User: The target is the retrotransposon gag domain-containing protein from Austropuccinia psidii MF-1.

Target sequence: MPRHSAPLTEEKTSVKGSLTPFLGETPICETDIPKLEECPTFSGEGEYNHIELISTIDMLQEDFNIPDEIIVGKLHSFFTKTAKKWYYKMRLDHGKHDWPWWKCEIITKWANNSWIFKIENAFESSIFNSEKDKPLTWFLKKKDKLSALHPDMSDSMINMKVLSRCGG

Starting minibinder sequence: SEERLRAIAAELAEEQLAFMREKVKRHPSMGDRVDRADDNLRAAIAAPEGFLATFLRVLGRDHNFFEGLPQ

Predicted structure:
């Protein structure tokens, strides 16, 4: 048997090579990923904003090329208090799923009619006060409210709608 | 003008970077997140199309993230 055909070719292709195909999108080095347990958390209590939670996780996944499996495996660390109890019940009832599934379930649970009403009122009652508000900060906070109400609306349309409420 | 808006955005990006760097002193694990946020702001400012919408989206997400860090 020739040594070059090496039955060790599987050894040369290596156990590692066969176990970790070289997909170009291989995971980011762990030192490049923020510690997910140190990120802002969501309690589901008080004046909560689950859209900010979703946006945070989407941003982290996009910026660090994090696979859905890693996101879901660490998802528990983003919840506290009431939301953590809900998360574990969902895991028990429905299993692990993927991040797109969890986004839908978070919206379904936390964007209830009471919350929608509160956000609509907060949006309509948010009026720029030149004595207290900085223009950009006020705009971004007002935009956050409208974006939460219309998750499928484009950023350009959201921006236009918020600006139309500024009067200029 | 668009040129003026990009200049203002660049100034806001520098202020945001300073804010994020101050926050990362208390959260050293977030250093790479600051670098990504800076890169994303610069890319948005340089975008040939949709610059303002992208910049405002990225700026808002970055602000909320670092403002929301514990402590």
């Amino acid at each position: 048997m020739p040594r070059h055909s090496a039955p060790l070719t599987e050894e040369k292709t290596s156990v590692k090579g066969s176990l970790t195909p070289f997909l170009g999108e291989t995971p980011i080095c762990e030192t490049d990923i923020p510690k997910l347990e140190e990120c802002p958390t969501f309690s589901g209590e008080g004046e909560y904003n689950h859209i900010e939670l979703i946006s945070t996780i989407d941003m982290l996944q996009e910026d660090f090329n994090i696979p859905d499996e890693i996101i879901v495996g660490k998802l528990h660390s983003f919840f506290t208090k009431t939301a953590k109890k809900w998360y574990y019940k969902m895991r028990l009832d429905h299993g692990k799923h993927d991040w797109p599934w969890w986004k839908c379930e978070i919206i379904t649970k936390w964007a209830n009619n009471s919350w929608i009403f509160k956000i609509e009122n907060a949006f309509e009652s948010s009026i720029f006060n030149s004595e207290k508000d900085k223009p950009l900060t006020w705009f971004l906070k007002k935009k956050d409210k409208l974006s939460a109400l219309h998750p499928d609306m484009s950023d350009s349309m959201i921006n236009m709608k918020v600006l139309s409420r500024c009067g200029g | 003008s668009e040129e003026r808006l990009r200049a203002i955005a660049a100034e806001l990006a520098e202020e945001q970077l300073a804010f994020m760097r101050e926050k990362v002193k208390r959260h050293p694990s977030m250093g790479d997140r600051v670098d990504r946020a800076d890169d994303n702001l610069r890319a948005a400012i340089a975008a040939p199309e949709g610059f303002l919408a992208t910049f405002l989206r990225v700026l808002g997400r970055d602000h909320n993230f670092f403002e929301g860090l514990p402590q």

All structures and effects on binding here come from computation rather than measurement.

What does the binder mutation Asn40Arg do?

Expert: Asn40, in the binder's second helix, hydrogen bonds to target Asp63. With arginine there, the modelled interaction gets weaker, so the starting design remains the baseline. Arginine could in principle pair with aspartate, but the candidate has no reliable bound structure to show why it falls short.

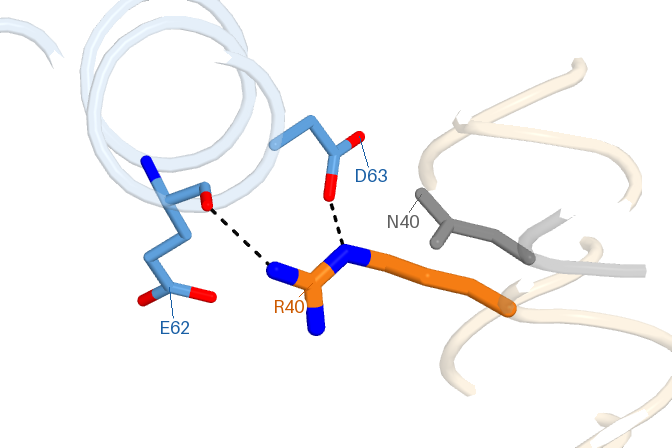
Asn40Arg near target Glu62 and Asp63, with the old side chain gray, the new one orange and target residues blue. These views use one predicted model apiece and draw its polar contacts as dashes; the text follows the consensus of the predictions, so the two can differ.

User: What about Leu56Met?

Expert: Leu56, in the binder's third helix, rests against target Phe139. Methionine is predicted to destabilize the complex greatly, and leucine stays. The new contacts are uncertain, but a branched side chain may fit against that ring better than a longer, more flexible one.

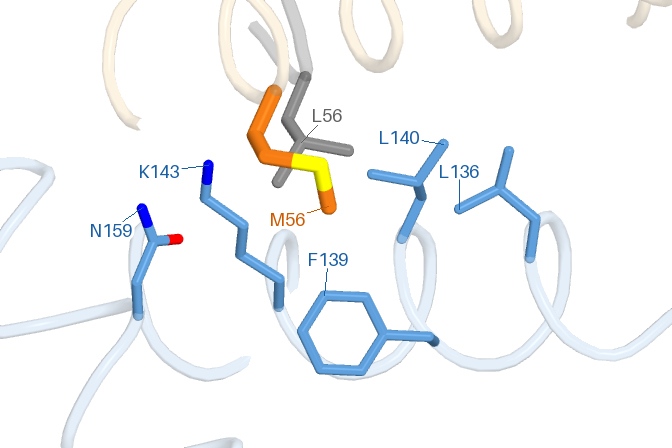
Leu56Met among target Leu136, Phe139, Leu140, Lys143 and Asn159.

User: How does Ala53Asp fare?

Expert: Binder Ala53, also in the third helix, only grazes target Lys143, Asp155, Ser156 and Asn159. The modelled interface improves, making this candidate the baseline. Aspartate lies against target Asp155 and Ser156 and hydrogen bonds to Asn159. That added reach seems to outweigh two losses: binder Arg33's salt bridge to target Asp63 and binder Arg61's contact with target Ser55.

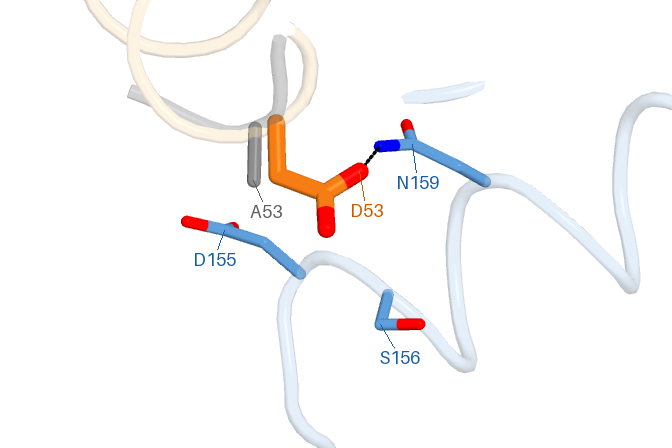
Ala53Asp beside target Asp155, Ser156 and Asn159.

User: And Ser29Gln?

Expert: Ser29, in the binder's second helix, sits against target Lys35 and hydrogen bonds to its backbone and to target Glu38. This candidate is expected to be a much weaker binder and is dropped. It cannot be placed reliably on the target; glutamine may be too long to reproduce serine's close hydrogen bonds.

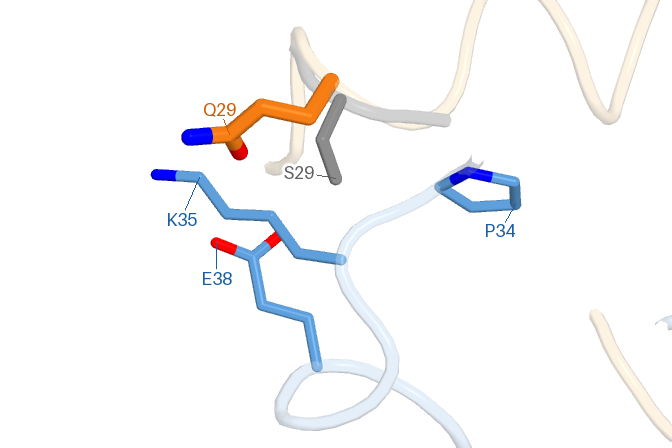
Ser29Gln overlaid on the baseline pose, with target Pro34, Lys35 and Glu38.

User: What if Ser29Asp comes with Phe65Tyr?

Expert: Binder Ser29 bonds to target Lys35 and Glu38, while Phe65, in the third helix, nestles among target Cys39, Pro40, Thr56, Met59 and Leu60. The modelled interface deteriorates sharply, so the baseline stands. No dependable pose emerges. Aspartate might repel target Glu38, or tyrosine's hydroxyl might suit the largely nonpolar pocket poorly, but the effects cannot be separated.

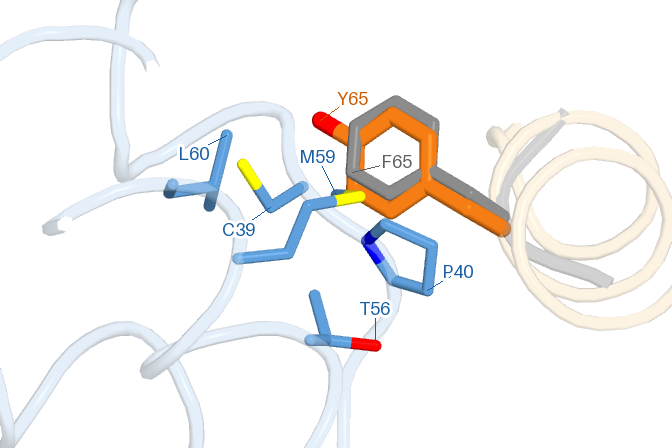
Phe65Tyr overlaid on the baseline pose, with target Cys39, Pro40, Thr56, Met59 and Leu60.

User: What happens with Asp53Leu?

Expert: Binder Asp53 touches target Asp155 and Ser156 and hydrogen bonds to Asn159. The modelled interaction gets far weaker, and aspartate is kept. The bound arrangement is unclear, though a bulky nonpolar side chain is plausibly a poor match for this polar patch.

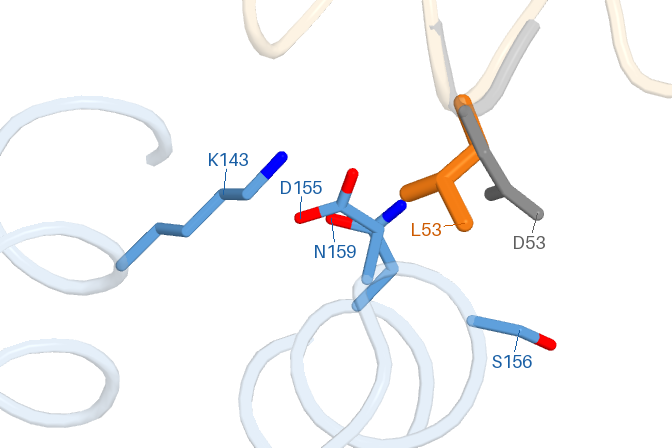
Asp53Leu overlaid on the baseline pose, with target Lys143, Asp155, Ser156 and Asn159.

User: How about His63Gln together with Gly68Leu?

Expert: Both lie in the binder's third helix, where His63 brushes target Lys141 and Gly68 brushes target Pro40. The pair is predicted to destabilize the complex severely and is set aside. The binder adopts a different pose, with Gln63 just reaching target Leu140 and Leu68 against target Thr56, Met59, Leu60 and Phe64. Leucine may compete for the surface binder Phe65 occupies in the baseline, although neither mutation is tested alone.

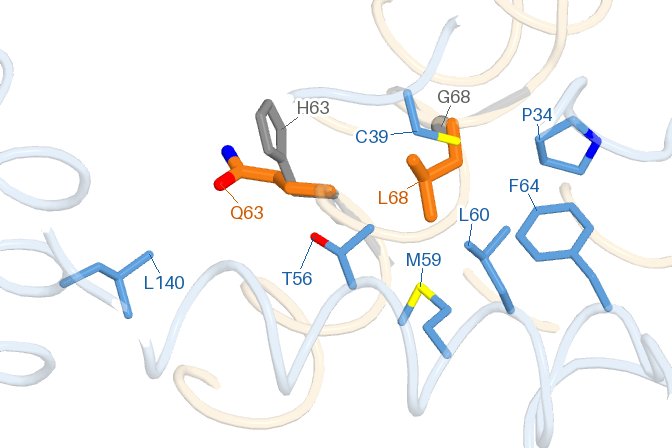
Gly68Leu and His63Gln with the old binder overlaid on the new pose, near target Thr56, Met59, Leu60, Phe64 and Leu140.

User: What does Asp62Tyr do?

Expert: Asp62, in the binder's third helix, has only marginal contact with target Met59. The candidate is expected to be a far weaker binder, leaving the baseline unchanged. Tyrosine lies on target Met59 and hydrogen bonds to Asp63, and binder Arg61 gains a salt bridge to target Glu62. However, binder Ser29, Met30 and Arg33 lose contacts with target Lys35, Pro34 and Met59, respectively. Fitting the ring into this design may unsettle the second helix.

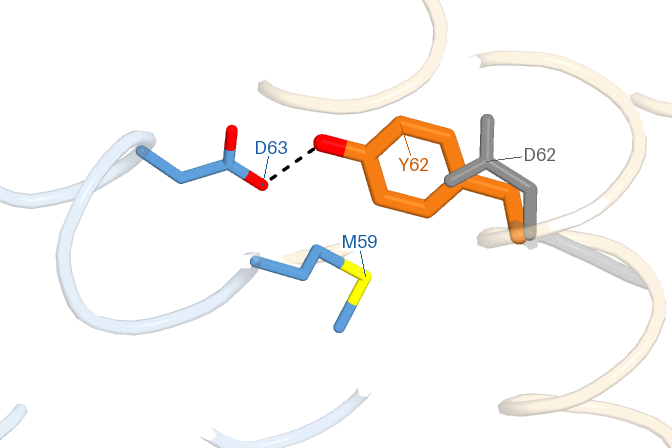
Asp62Tyr beside target Met59 and Asp63.

User: And Asp53Thr?

Expert: Binder Asp53 meets target Asp155 and Ser156 and bonds to Asn159. With threonine the modelled interface deteriorates, so aspartate stays. Threonine keeps the packing but not the hydrogen bond, and binder Asn64 loses its bond to target Lys141. Those losses, or threonine's branched shape, may outweigh gains elsewhere, which include binder Arg33's restored salt bridge to target Asp63.

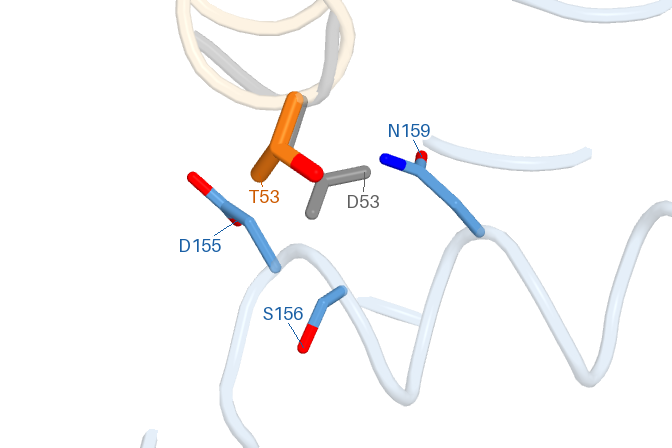
Asp53Thr beside target Asp155, Ser156 and Asn159.

User: What about reversing a charge with Asp32Arg?

Expert: Binder Asp32, in the second helix, touches target Phe64 and sits close to the target's own Asp32. The mutation is predicted to stabilize the complex and joins the baseline. Arginine keeps the Phe64 contact, and binder Pro70 now meets target Glu38. Relief of repulsion between two negative charges is the likely reason.

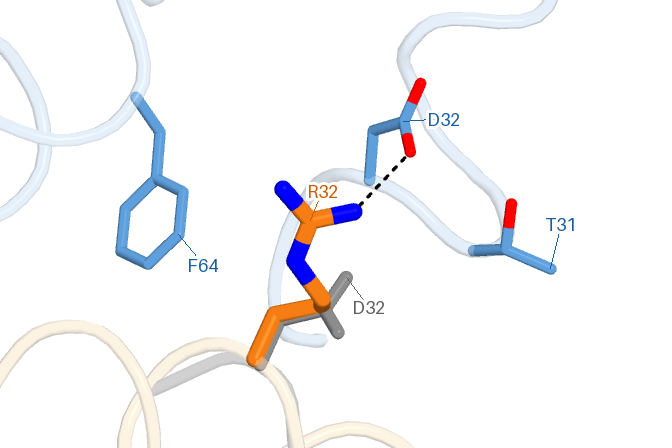
Binder Asp32Arg near target Thr31, Asp32 and Phe64.

User: How does Arg33Val fare?

Expert: Binder Arg33, next along that helix, lies against target Met59 and Phe64, with no salt bridge in the baseline. The modelled interaction gets stronger, and valine is carried forward. It contacts target Pro34 and Phe64, suggesting that a compact hydrophobic side chain suits this nonpolar patch. That comes despite binder His27 losing a hydrogen bond to target Glu38 and binder Ser29 losing contact with target Pro34.

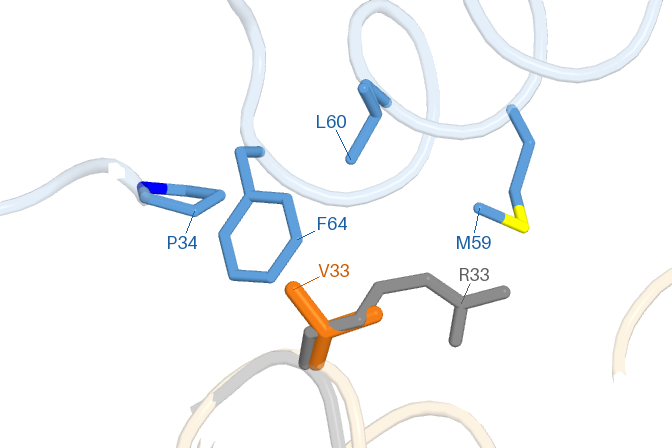
Arg33Val among target Pro34, Met59, Leu60 and Phe64.

User: What happens with Leu12Phe?

Expert: Leu12, in the binder's first helix, leans on target Leu136. Predicted binding is about the same, so leucine remains. Phenylalanine touches the same residue, while binder Ser29 loses its bond to the backbone of target Lys35. The larger ring appears to find nothing extra to grip.

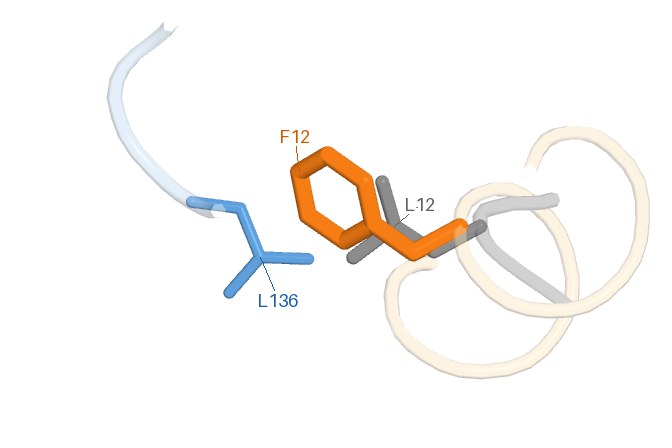
Leu12Phe beside target Leu136.

User: What if Asn40Lys is combined with Asp62Tyr?

Expert: Binder Asn40 hydrogen bonds to target Asp63, and binder Asp62 skims target Met59. This candidate is expected to be a stronger binder, and both mutations enter the baseline. Lys40 forms a salt bridge with target Asp63, while Tyr62 hydrogen bonds to that same residue and covers Met59. Binder Arg61 gains hydrogen bonds to target Ser55, and binder Ser29 trades its bond to target Glu38 for contact with Pro34.

Tyrosine makes the same contacts as in the earlier, unfavorable Asp62Tyr candidate, so context seems to matter. The difference could come from Lys40, from the Arg32 and Val33 now in the binder, or from both.

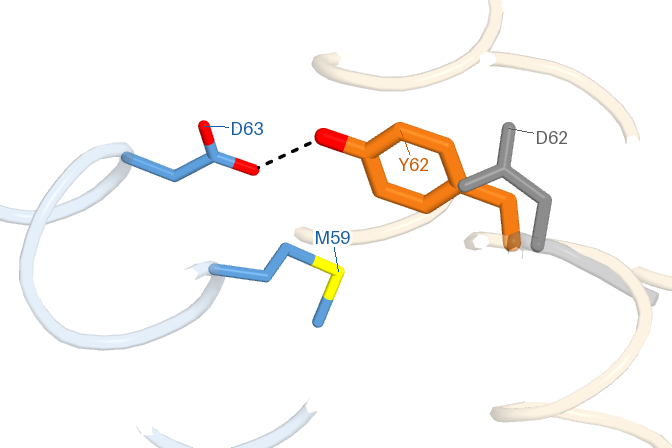
Asp62Tyr with target Met59 and Asp63.

User: How about Arg61Val with His63Glu?

Expert: Arg61, in the binder's third helix, hydrogen bonds to target Ser55, lies along Met59 and forms a salt bridge with Glu62. Binder His63 hardly reaches target Thr137 and Lys141. Together the mutations are predicted to destabilize the complex, and neither is kept. Val61 retains only the Met59 contact, and Glu63 stays peripheral. Losing arginine's polar contacts is the likeliest cause, though glutamate may contribute.

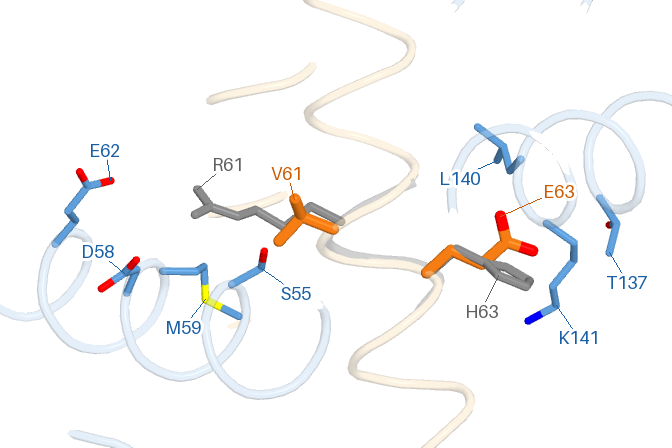
Arg61Val and His63Glu with target Ser55, Met59, Glu62, Thr137, Leu140 and Lys141.

User: What does Tyr62Phe do?

Expert: Binder Tyr62 covers target Met59 and hydrogen bonds to Asp63. Without its hydroxyl the modelled interaction gets weaker, so tyrosine stays. Phenylalanine preserves the Met59 contact but cannot make the bond, and binder Arg32, Arg36 and Arg61 also lose contacts. This suggests that the hydroxyl helps hold the arrangement around target Asp63.

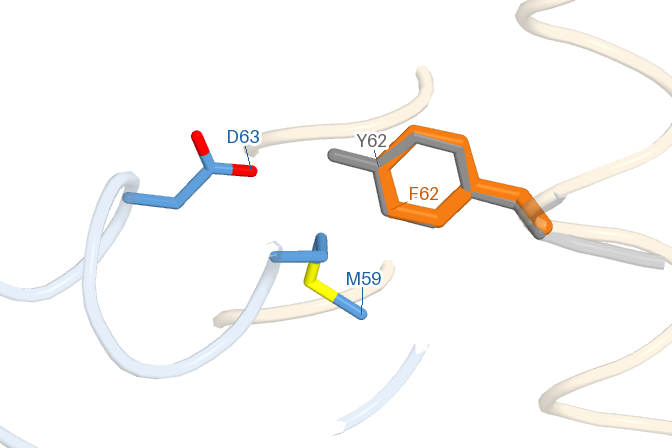
Tyr62Phe beside target Met59 and Asp63.

User: And Asp53Ala?

Expert: Binder Asp53 still touches target Asp155 and Ser156 and bonds to Asn159. The modelled interaction is essentially unchanged, and the baseline keeps aspartate. Alanine contacts only target Asp155. Aspartate's earlier advantage therefore seems to depend on the rest of the binder, and the contacts do not explain why it fades here.

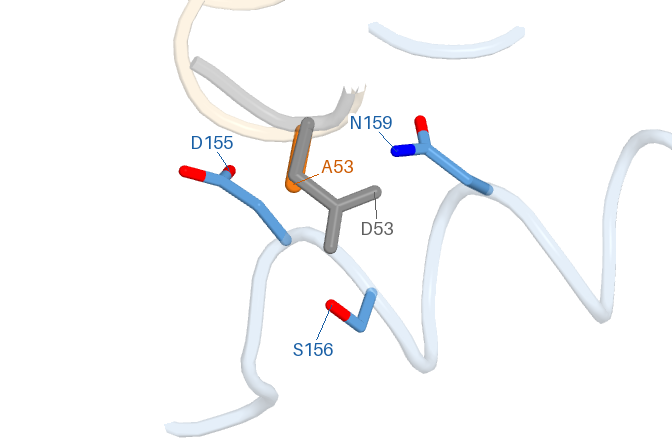
Asp53Ala beside target Asp155, Ser156 and Asn159.

User: What about His63Arg?

Expert: Binder His63 makes only glancing contact with target Thr137 and Lys141. The candidate is expected to bind about as well as the baseline, which retains histidine. Arginine merely grazes target Thr137 and Leu140, while binder Arg32 loses contacts with target Thr31 and Asp32. Position 63 probably lies too near the rim to add much.

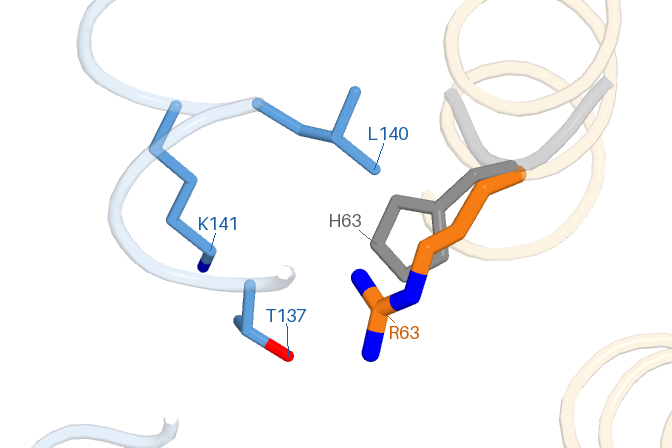
His63Arg near target Thr137, Leu140 and Lys141.

User: How does Leu56Asn fare?

Expert: Binder Leu56 rests on target Phe139. The modelled interface deteriorates greatly, so leucine is retained. Asparagine leaves that ring and scarcely reaches target Lys143, Asp155 and Asn159. Binder Arg57 also loses its salt bridge to target Asp155, and binder Leu59 its contact with target Leu140. Since methionine fares poorly too, leucine's shape probably matters along with its hydrophobicity.

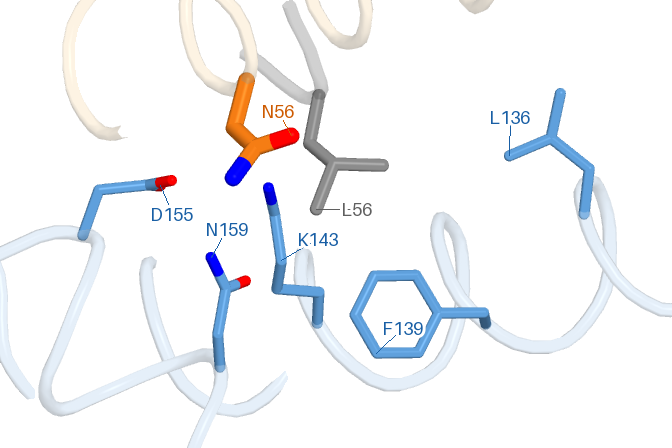
Leu56Asn among target Leu136, Phe139, Lys143, Asp155 and Asn159.

User: Which candidate ranks highest, and what does this target want from a binder?

Expert: The best candidate carries Asp32Arg, Arg33Val, Asn40Lys, Ala53Asp and Asp62Tyr. It is expected to be a much stronger binder than the starting design, and its interface is predicted with confidence.

Its sequence: SEERLRAIAAELAEEQLAFMREKVKRHPSMGRVVDRADDKLRAAIAAPEGFLDTFLRVLGRYHNFFEGLPQ

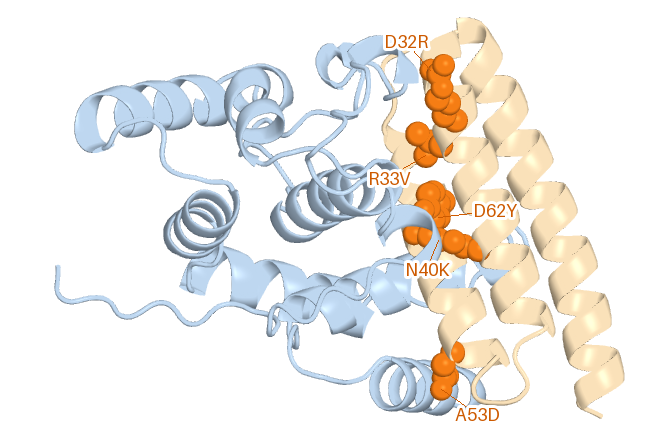
The whole complex, with the target pale blue, the binder pale orange and side chains that differ from the start as orange spheres.

The predictions favor closely fitted hydrophobic side chains on the binder's second and third helices: leucine at 56 against target Phe139, and compact valine at 33 against target Pro34, Met59 and Phe64. Binder Met30, Leu59 and Phe65 add modelled packing, though none is tested alone.

They also favor positive charges and hydrogen bond donors facing the target's acidic residues. Binder Arg32 sits by target Asp32, binder Arg57 pairs with target Asp155, and binder Arg61 pairs with target Glu62. Binder Lys40 and Tyr62 share target Asp63, with tyrosine favored only in the design that also has Arg32, Val33 and Lys40. Small, polar serine suits binder position 29. Position 53 accepts aspartate or alanine in the best design, while enlarging positions 12 or 63 brings no predicted gain.

The predictions argue against methionine or asparagine at binder position 56, glutamine at 29, leucine or threonine at 53, and aspartate at 32. Arginine at 40 is disfavored in the starting design. Aspartate at 29, valine at 61, tyrosine at 65 and leucine at 68 also warrant caution, although each appears only alongside another mutation.